Minibinder design against 2-amino-4-hydroxy-6-hydroxymethyldihydropteridine pyrophosphokinase

Target, from Verrucomicrobiota: MMRAAIALGSNLGDRLANLQNARDRIRALDGVTGLIVQSAIYETSPVDCEPGAQNFYNAVIEVGFEKSADALLGALQEIERALGRERTTPSPQSSPPGRGGREAPGEGNRSRTIDLDLLYCGSERRDDAILQLPHPRMTERKFVLQPLCDIAPDLRLPGQTKSVGELLAQLPDPAKITRLTDKW

Starting binder: MIEEKLEELLKKFKEMQKKRDSKSSNKFKRYYMEFYFENKKELKKIFPEDELKKVFNKVSDYLNFDDEKFYELLEKSKKYRELYELLLKQ

Folding the sequences together gives this model.
């Protein structure tokens, strides 16, 4: 059994319901245990999105997982597709909002029903074209580190000498992030 | 030996109940998941497998979604076996 962590993000439609739906689908995946360790939901401003875009709701969950990291990644991508996520350029590990959301030339940035990013699977290290573990940009992201700190503040990821809590504390720009609710 | 570990588990459930904060709950969820998988073989020797799975799932659901109801069951339990039987009835 490995502990796998997933970052969830939504800024389109009923953001709370989108996070709940994604979490419930992850819980139902073959090889996932029924116990979910979950962060609070945090609200963050959309960066480089169209005017009037909703703020993101962000959270992190941790589950036990008994299959390969590749299987989990594929299942997460299927959940994103099923919940209506649209992309102009596929990414093996989706990022929170930014420039990568366009579908076609000339369209503005698009809001997203759900983004699911695989953060880590146990102590596994991957750096191939399909999968990068731990997620290569998670240590730069307050909207990942803050919720993850709810779950595992003392965790030291492979390749890190500092804990999640220490990494959060050293982030150079304290972007605004608001804790909303523990219950979801 | 496993019976002693189960009474230690019950004690930790009650410590989580007294604190009632999200950080203590998350630490306990991680602890309980690890406890279950590390001790699964020994647990199967003293509990029927179908019951053991049912109890794990019910505790998981309570810890995920309705910790107040779980706390009510804990208050009624002085031994792990009492909690176990209450969970089976739910």
């Amino acid at each position: 059994m490995m502990r796998a962590a997933i970052a969830l993000g939504s800024n389109l439609g009923d953001r709370l319901a989108n996070l709940q739906n994604a979490r419930d689908r992850i819980r139902a995946l073959d090889g996932v245990t029924g116990l979910i360790v979950q962060s609070a939901i945090y609200e963050t401003s959309p960066v480089d999105c169209e005017p009037g875009a909703q703020n993101f709701y962000n959270a992190v969950i941790e589950v036990g997982f008994e299959k390969s990291a590749d299987a989990l990644l594929g299942a997460l991508q299927e959940i994103e597709r099923a919940l209506g996520r649209e992309r102009t350029t596929p990414s093996p590990q989706s990022s929170p909002p930014g420039r990568g959301g366009r579908e076609a030339p000339g369209e503005g940035n698009r809001s997203r029903t759900i983004d699911l990013d695989l953060l880590y699977c146990g102590s596994e290290r991957r750096d191939d074209a399909i999968l990068q573990l731990p997620h290569p940009r998670m240590t730069e992201r307050k909207f990942v580190l803050q919720p993850l700190c709810d779950i595992a503040p003392d965790l030291r990821l492979p390749g890190q000498t500092k804990s999640v809590g220490e990494l959060l504390a050293q982030l150079p720009d304290p972007a605004k992030i608001t804790r909303l609710t523990d219950k979801w | 030996m496993i019976e002693e570990k189960l009474e230690e588990l019950l004690k930790k459930f009650k410590e989580m109940q007294k604190k009632r904060d999200s950080k203590s709950s998350n630490k306990f969820k991680r602890y309980y998941m690890e406890f279950y998988f590390e001790n699964k073989k020994e647990l199967k020797k003293i509990f029927p497998e179908d019951e053991l799975k049912k109890v794990f799932n019910k505790v998981s659901d309570y810890l995920n979604f309705d910790d107040e109801k779980f706390y009510e069951l804990l208050e009624k339990s002085k031994k792990y076996r009492e909690l176990y039987e209450l969970l089976l009835k739910q």

All structures and binding outcomes here are computed predictions, and none comes from an assay.

Step 1. F65Y leaves predicted affinity about where it was. In a binder loop, F65 rests against the target's R23. Tyrosine hydrogen bonds to that arginine instead and packs against the target's W184. The new contacts bring no clear net gain, so the starting design remains the current lead.

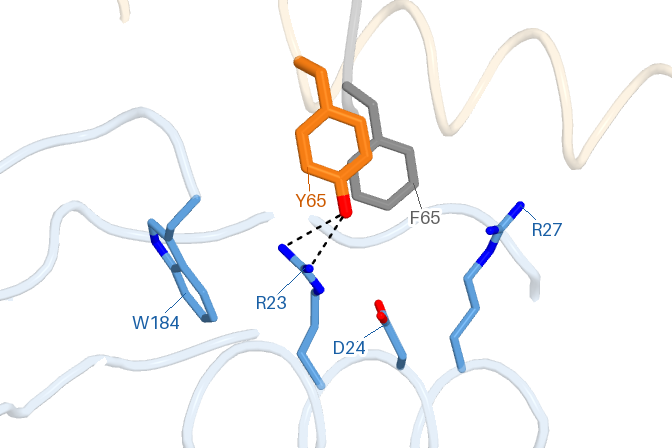
F65Y near the target's R23 and W184, with the old side chain gray, the new one orange and target residues blue. These views use one predicted model apiece and draw its polar contacts as dashes; the description keeps to bonds found in a majority of the models.

Step 2. F37R gives a poorer predicted binder. On the binder's helix 2, F37 lies against the target's M1 and T33, whereas the arginine variant has no reliable placement on the target. A charged group is probably a poor substitute for a ring covering methionine and threonine side chains. F37 stays.

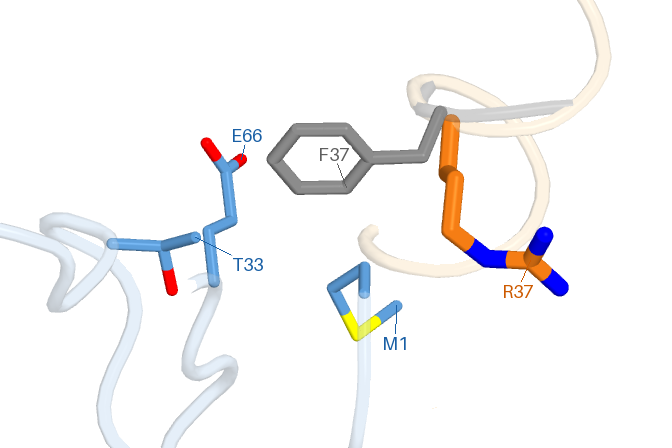
F37R overlaid on the earlier pose, with the target's M1, T33 and E66.

Step 3. With F37I, the modelled interaction gets stronger. Isoleucine keeps the contact with the target's M1 but gives up T33. Elsewhere, the binder's F56 picks up T33, its Y36 reaches M1, and its R30 meets the target's I151. A smaller side chain that is still hydrophobic may let these neighbours settle closer. This becomes the current lead.

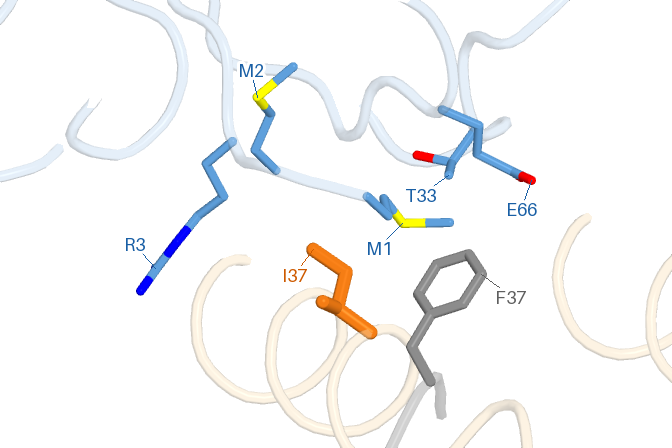
F37I beside the target's M1, R3 and T33.

Step 4. K29Y/Y32F/N64Q is expected to reduce affinity sharply. In the current lead, K29 on helix 2 lies across the target's L35 and V37 and hydrogen bonds to the I36 backbone. The binder's Y32 only grazes L35, while its N64 on helix 3 bonds to the backbone of the target's G34 and I36. The variant cannot be docked convincingly. Backbone hydrogen bonds are sensitive to side-chain length and shape, which may be the trouble, but no single replacement can be blamed. All are dropped.

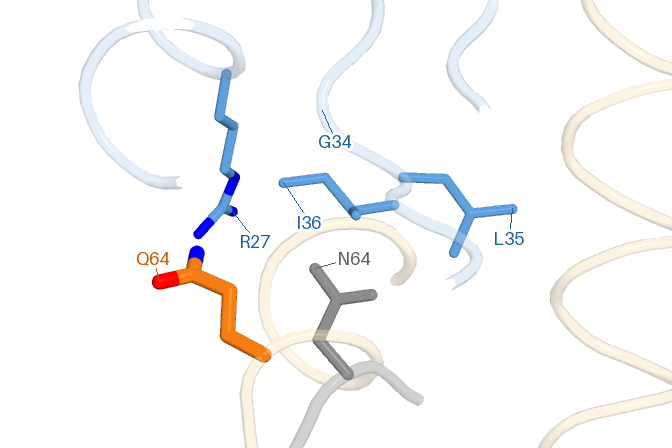
N64Q overlaid on the earlier pose, with the target's G34, L35 and I36.

Step 5. K29L/D61E is far inferior by the score and is discarded. Leucine cannot make the binder K29's hydrogen bond to the target's I36. Glutamate keeps the charge with which D61, on helix 3, pairs with the target's R27, but carries it farther out. Either could matter, and with no trustworthy pose the two cannot be told apart.

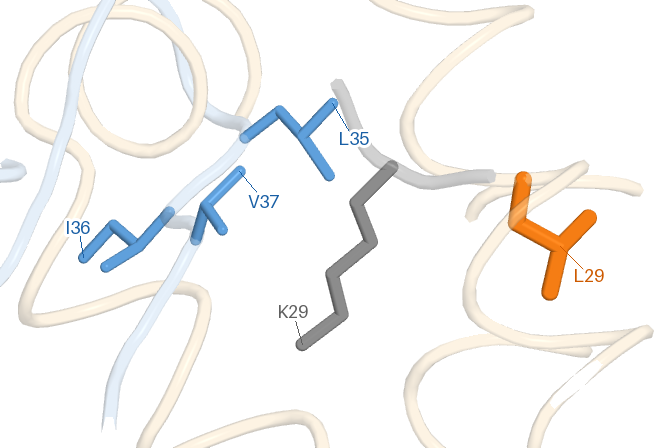
K29L overlaid on the earlier pose, with the target's L35, I36 and V37.

Step 6. Predicted affinity decreases steeply with S60R. The binder's S60 sits on helix 3, close against the target's G34 and L35, and hydrogen bonds to the L35 backbone. With arginine, the model finds no dependable binding arrangement. The likely cause is too much bulk in a tight spot, perhaps worsened by the positive charge of the target's nearby R27. Serine is kept.

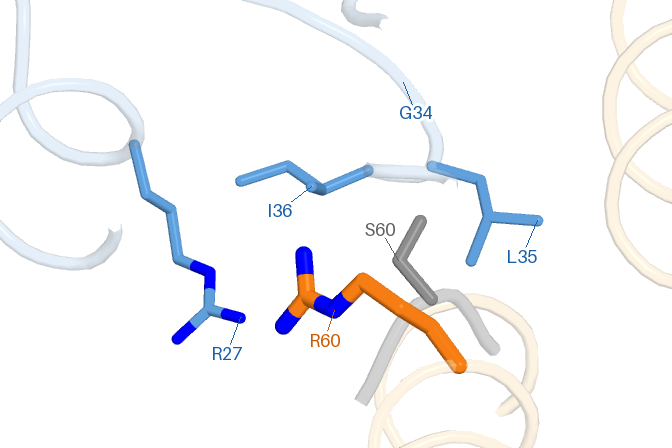
S60R with the target's R27, G34, L35 and I36.

Step 7. R30Y makes a much poorer predicted binder. Although the binder's R30 lies near the target's similarly charged R3, it forms a salt bridge with the target's E62 and packs against V37, I151 and A152. Tyrosine leaves the pose uncertain. Arginine probably suits this site because it offers both a flexible stem for packing and a charged tip for E62, so it stays.

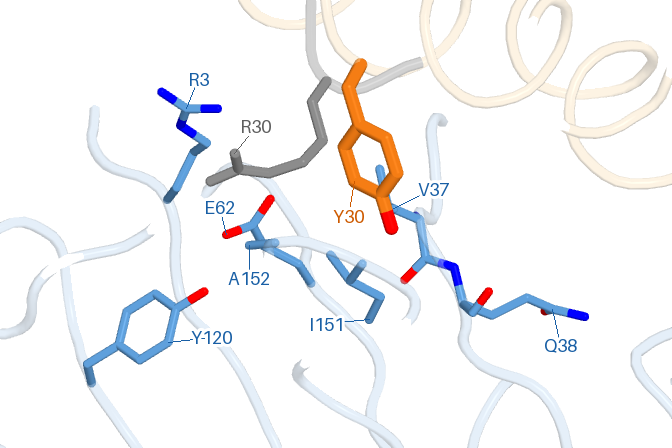
R30Y overlaid on the earlier pose, with the target's R3, V37, E62 and I151.

Step 8. The modelled interaction gets far weaker with K29W/R30Y. Rings replace both long, basic binder side chains, which served the target's I36 backbone and E62, and no convincing complex emerges. Since R30Y alone already causes a large loss, this says little about tryptophan at binder position 29. The current lead stands.

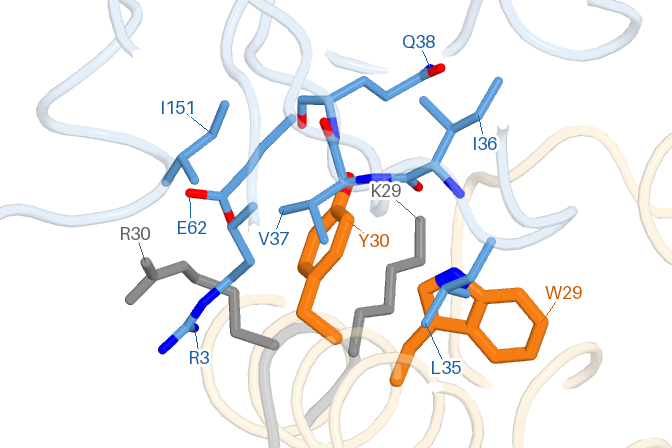
K29W/R30Y overlaid on the earlier pose, with the target's I36, V37 and E62.

Step 9. S60A is about level with the current lead by the score. Alanine still fits against the target's G34 and L35 but cannot make serine's hydrogen bond to the L35 backbone. Taken with step 6, this suggests that small size matters more here than the hydroxyl. With nothing gained, serine remains.

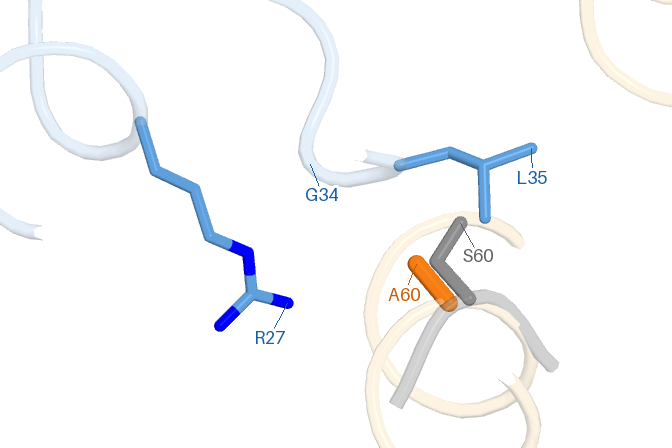
S60A with the target's R27, G34 and L35.

Step 10. R30N/E34K/I37K is expected to reduce affinity greatly, and it is not kept. On binder helix 2, asparagine removes the charge that paired with the target's E62. E34K turns a salt-bridge partner of the target's R3 into a like charge, and I37K puts a charge where isoleucine covered the target's M1. No credible pose results. Each change is a plausible liability, but their shares are unknown.

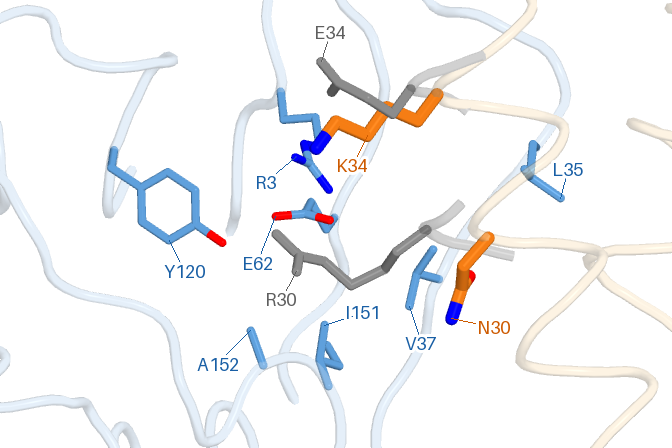
R30N and E34K overlaid on the earlier pose, with the target's R3, V37 and E62.

Step 11. Predicted affinity increases with N57V/V59I, both on binder helix 3. N57 hardly reaches the target's G34, while valine packs against it, perhaps because a compact nonpolar group fits well over glycine. Position 59 makes no lasting target contact with either residue here. The binder's Y36 gains the target's T33, and its S60 bonds to the I36 backbone. In exchange, the binder's L63 leaves the target's L35, and its N64 loses the bond to G34. Neither replacement is tested alone, and both enter the current lead.

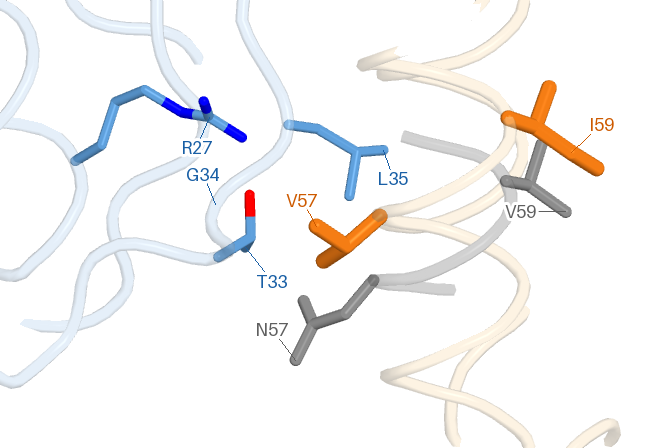
N57V/V59I with the target's R27, T33, G34 and L35.

Step 12. Q17M/M33L/F65S is a better predicted binder and takes over as the current lead. Position 17, on binder helix 1, has no stable target contact before or after. On helix 2, L33 keeps methionine's contacts with the target's R3 and G64 but trades L35 and V63 for T33. In the binder loop, S65 gives up phenylalanine's packing on the target's W184 and just brushes K183.

Meanwhile, the binder's L63 and N64 gain backbone hydrogen bonds with the target's K183 and W184, respectively, and its K29 packs against I36. Removing the ring may let the binder approach the target's C-terminus, although the credit belongs to the set as a whole.

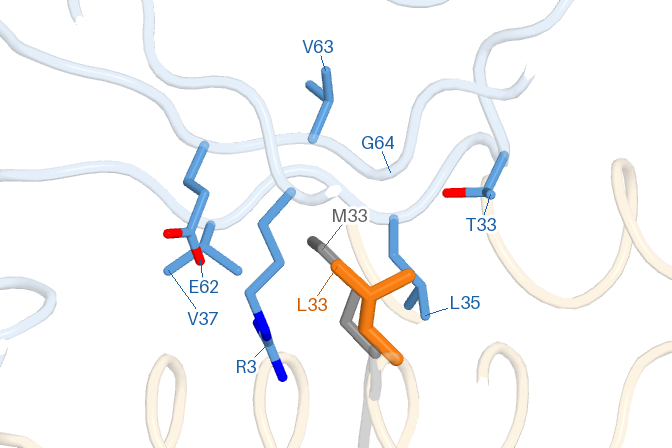
M33L among the target's R3, T33, L35, V63 and G64.

Step 13. K44N/S60D/D61P weakens the modelled interaction considerably. The binder's K44, on helix 2, loses its salt bridge to the target's E66, and P61 loses the one to R27. The new D60 pairs with R27 instead and keeps serine's bond to the target's I36 backbone, though not to G34. The binder's K53 and V57 also lose their holds on the target's V32 and G34. Proline may distort helix 3, but its effect is not isolated. The set is rejected.

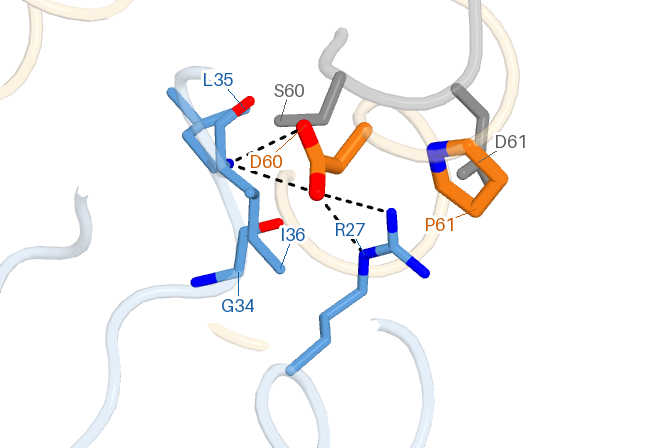
S60D and D61P with the target's R27, G34, L35 and I36.

Step 14. F56N makes little difference to predicted affinity. On binder helix 3, F56 covers the target's T33, G34 and L35. Asparagine still touches the latter two and hydrogen bonds to the T33 backbone. Small shifts run both ways: the binder's L33 exchanges the target's G64 for V63, and its K29 lets go of I36. A polar bond may compensate for the missing ring, but the current lead keeps F56.

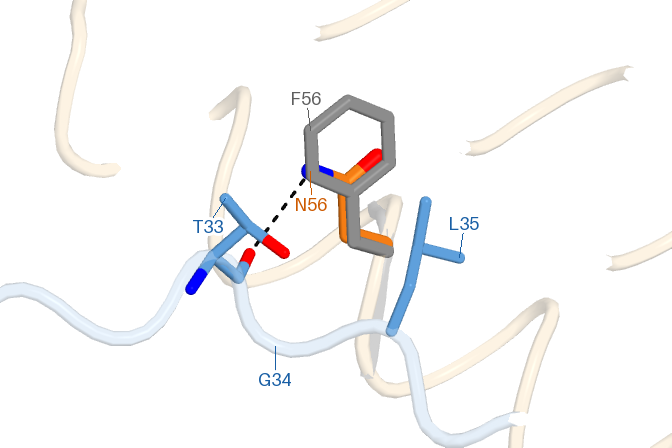
F56N against the target's T33, G34 and L35.

Step 15. With N26I/S60N/D61N, predicted affinity decreases markedly. The binder's N26, on helix 2, packs against the target's V37 and bonds to the Q38 backbone, whereas isoleucine merely skims that area. N60 keeps a bond to the target's G34 and touches L35, but loses the bond to I36. Neutral N61 gives up the salt bridge with the target's R27. The combined loss of polar anchors probably explains the drop, and none of these is retained.

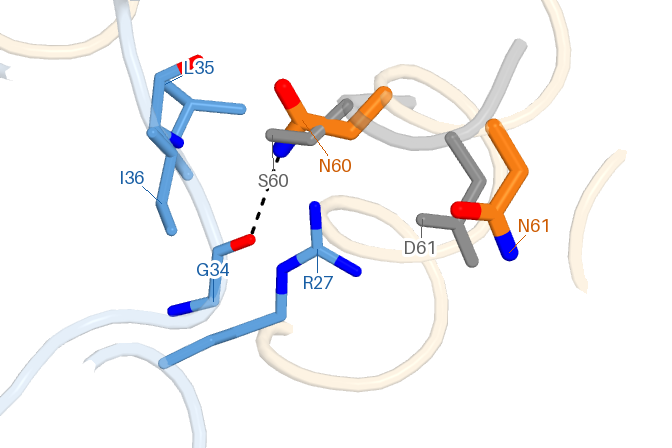
S60N and D61N with the target's R27, G34, L35 and I36.

Step 16. K41E is much inferior by the score. Neither residue at this position on binder helix 2 makes a persistent target contact. Elsewhere, the binder's K53 loses its bond to the target's V32 backbone and its K29 stops packing on I36, while its R30 and S60 gain packing on R3 and L35. The charge reversal may act indirectly, but these shifts do not explain so large a loss. Lysine stays.

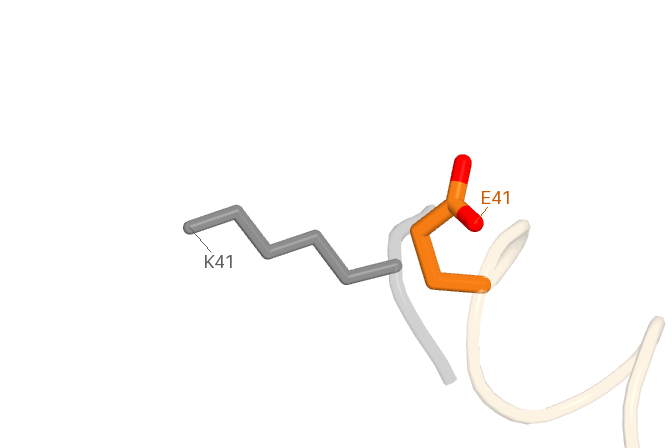
K41E, with no target residue near enough to be drawn.

Step 17. F13Q/F56N yields a far poorer predicted binder, with no well-defined placement on the target, and is set aside. The binder's F13, on helix 1, has no stable target contact, while its F56 covers the target's T33 to L35. Because F56N alone is roughly neutral, suspicion falls on F13Q or on the pairing. F13 may help hold the binder's own helices together.

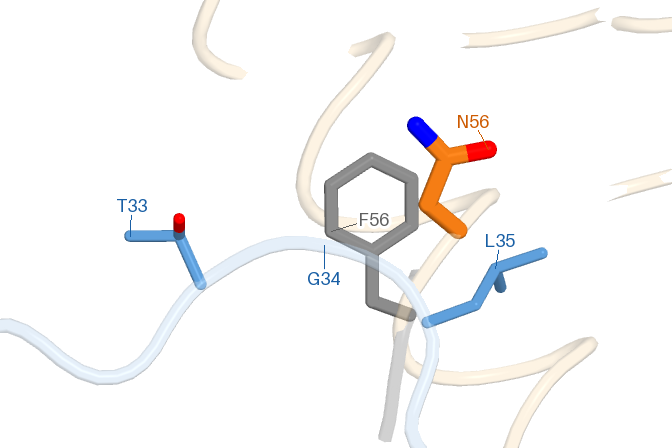
F56N with the target's T33, G34 and L35.

The best design is the lead from step 12, carrying Q17M/M33L/F37I/N57V/V59I/F65S. It is a far better predicted binder than the start, and its interface is modelled with confidence.

Final binder: MIEEKLEELLKKFKEMMKKRDSKSSNKFKRYYLEFYIENKKELKKIFPEDELKKVFVKISDYLNSDDEKFYELLEKSKKYRELYELLLKQ

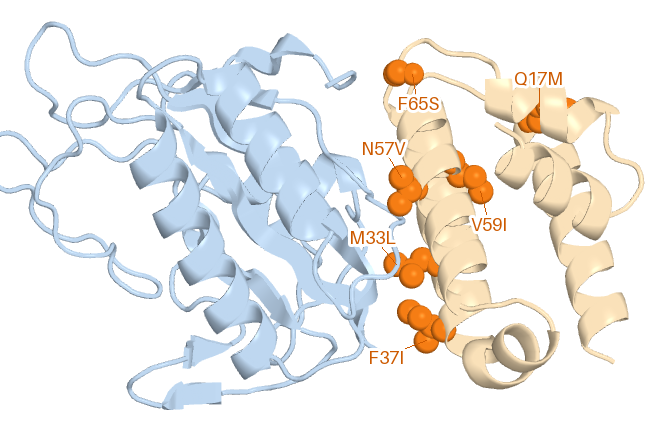
The whole final complex, with the target pale blue, the binder pale orange and side chains that differ from the start as orange spheres.

For this target, the predictions favor laying binder helices 2 and 3 over the loop from T33 to Q38, combining nonpolar packing with hydrogen bonds to its backbone. The binder's N26, K29, S60 and N64 supply those bonds, and its Y32, L33, F56, V57 and I59 provide packing. Binder position 60 does best with a small residue, serine or alanine, while 56 tolerates asparagine. At binder position 37, beside the target's M1, isoleucine beats both phenylalanine and arginine. Position 65 does not appear to need a ring.

Around this patch, the predictions favor complementary charges: binder R30 with target E62, binder E34 with target R3, binder D61 with target R27, and binder K40 and K44 with target E66. Only R30 is tested by a single replacement, so the case for the others is less direct.

The replacements to avoid are arginine at binder positions 37 and 60, tyrosine at 30, glutamate at 41, and combinations that strip several polar anchors at once. Residues away from the interface also deserve care, as K41 and probably F13 matter to predicted binding without any steady contact with the target.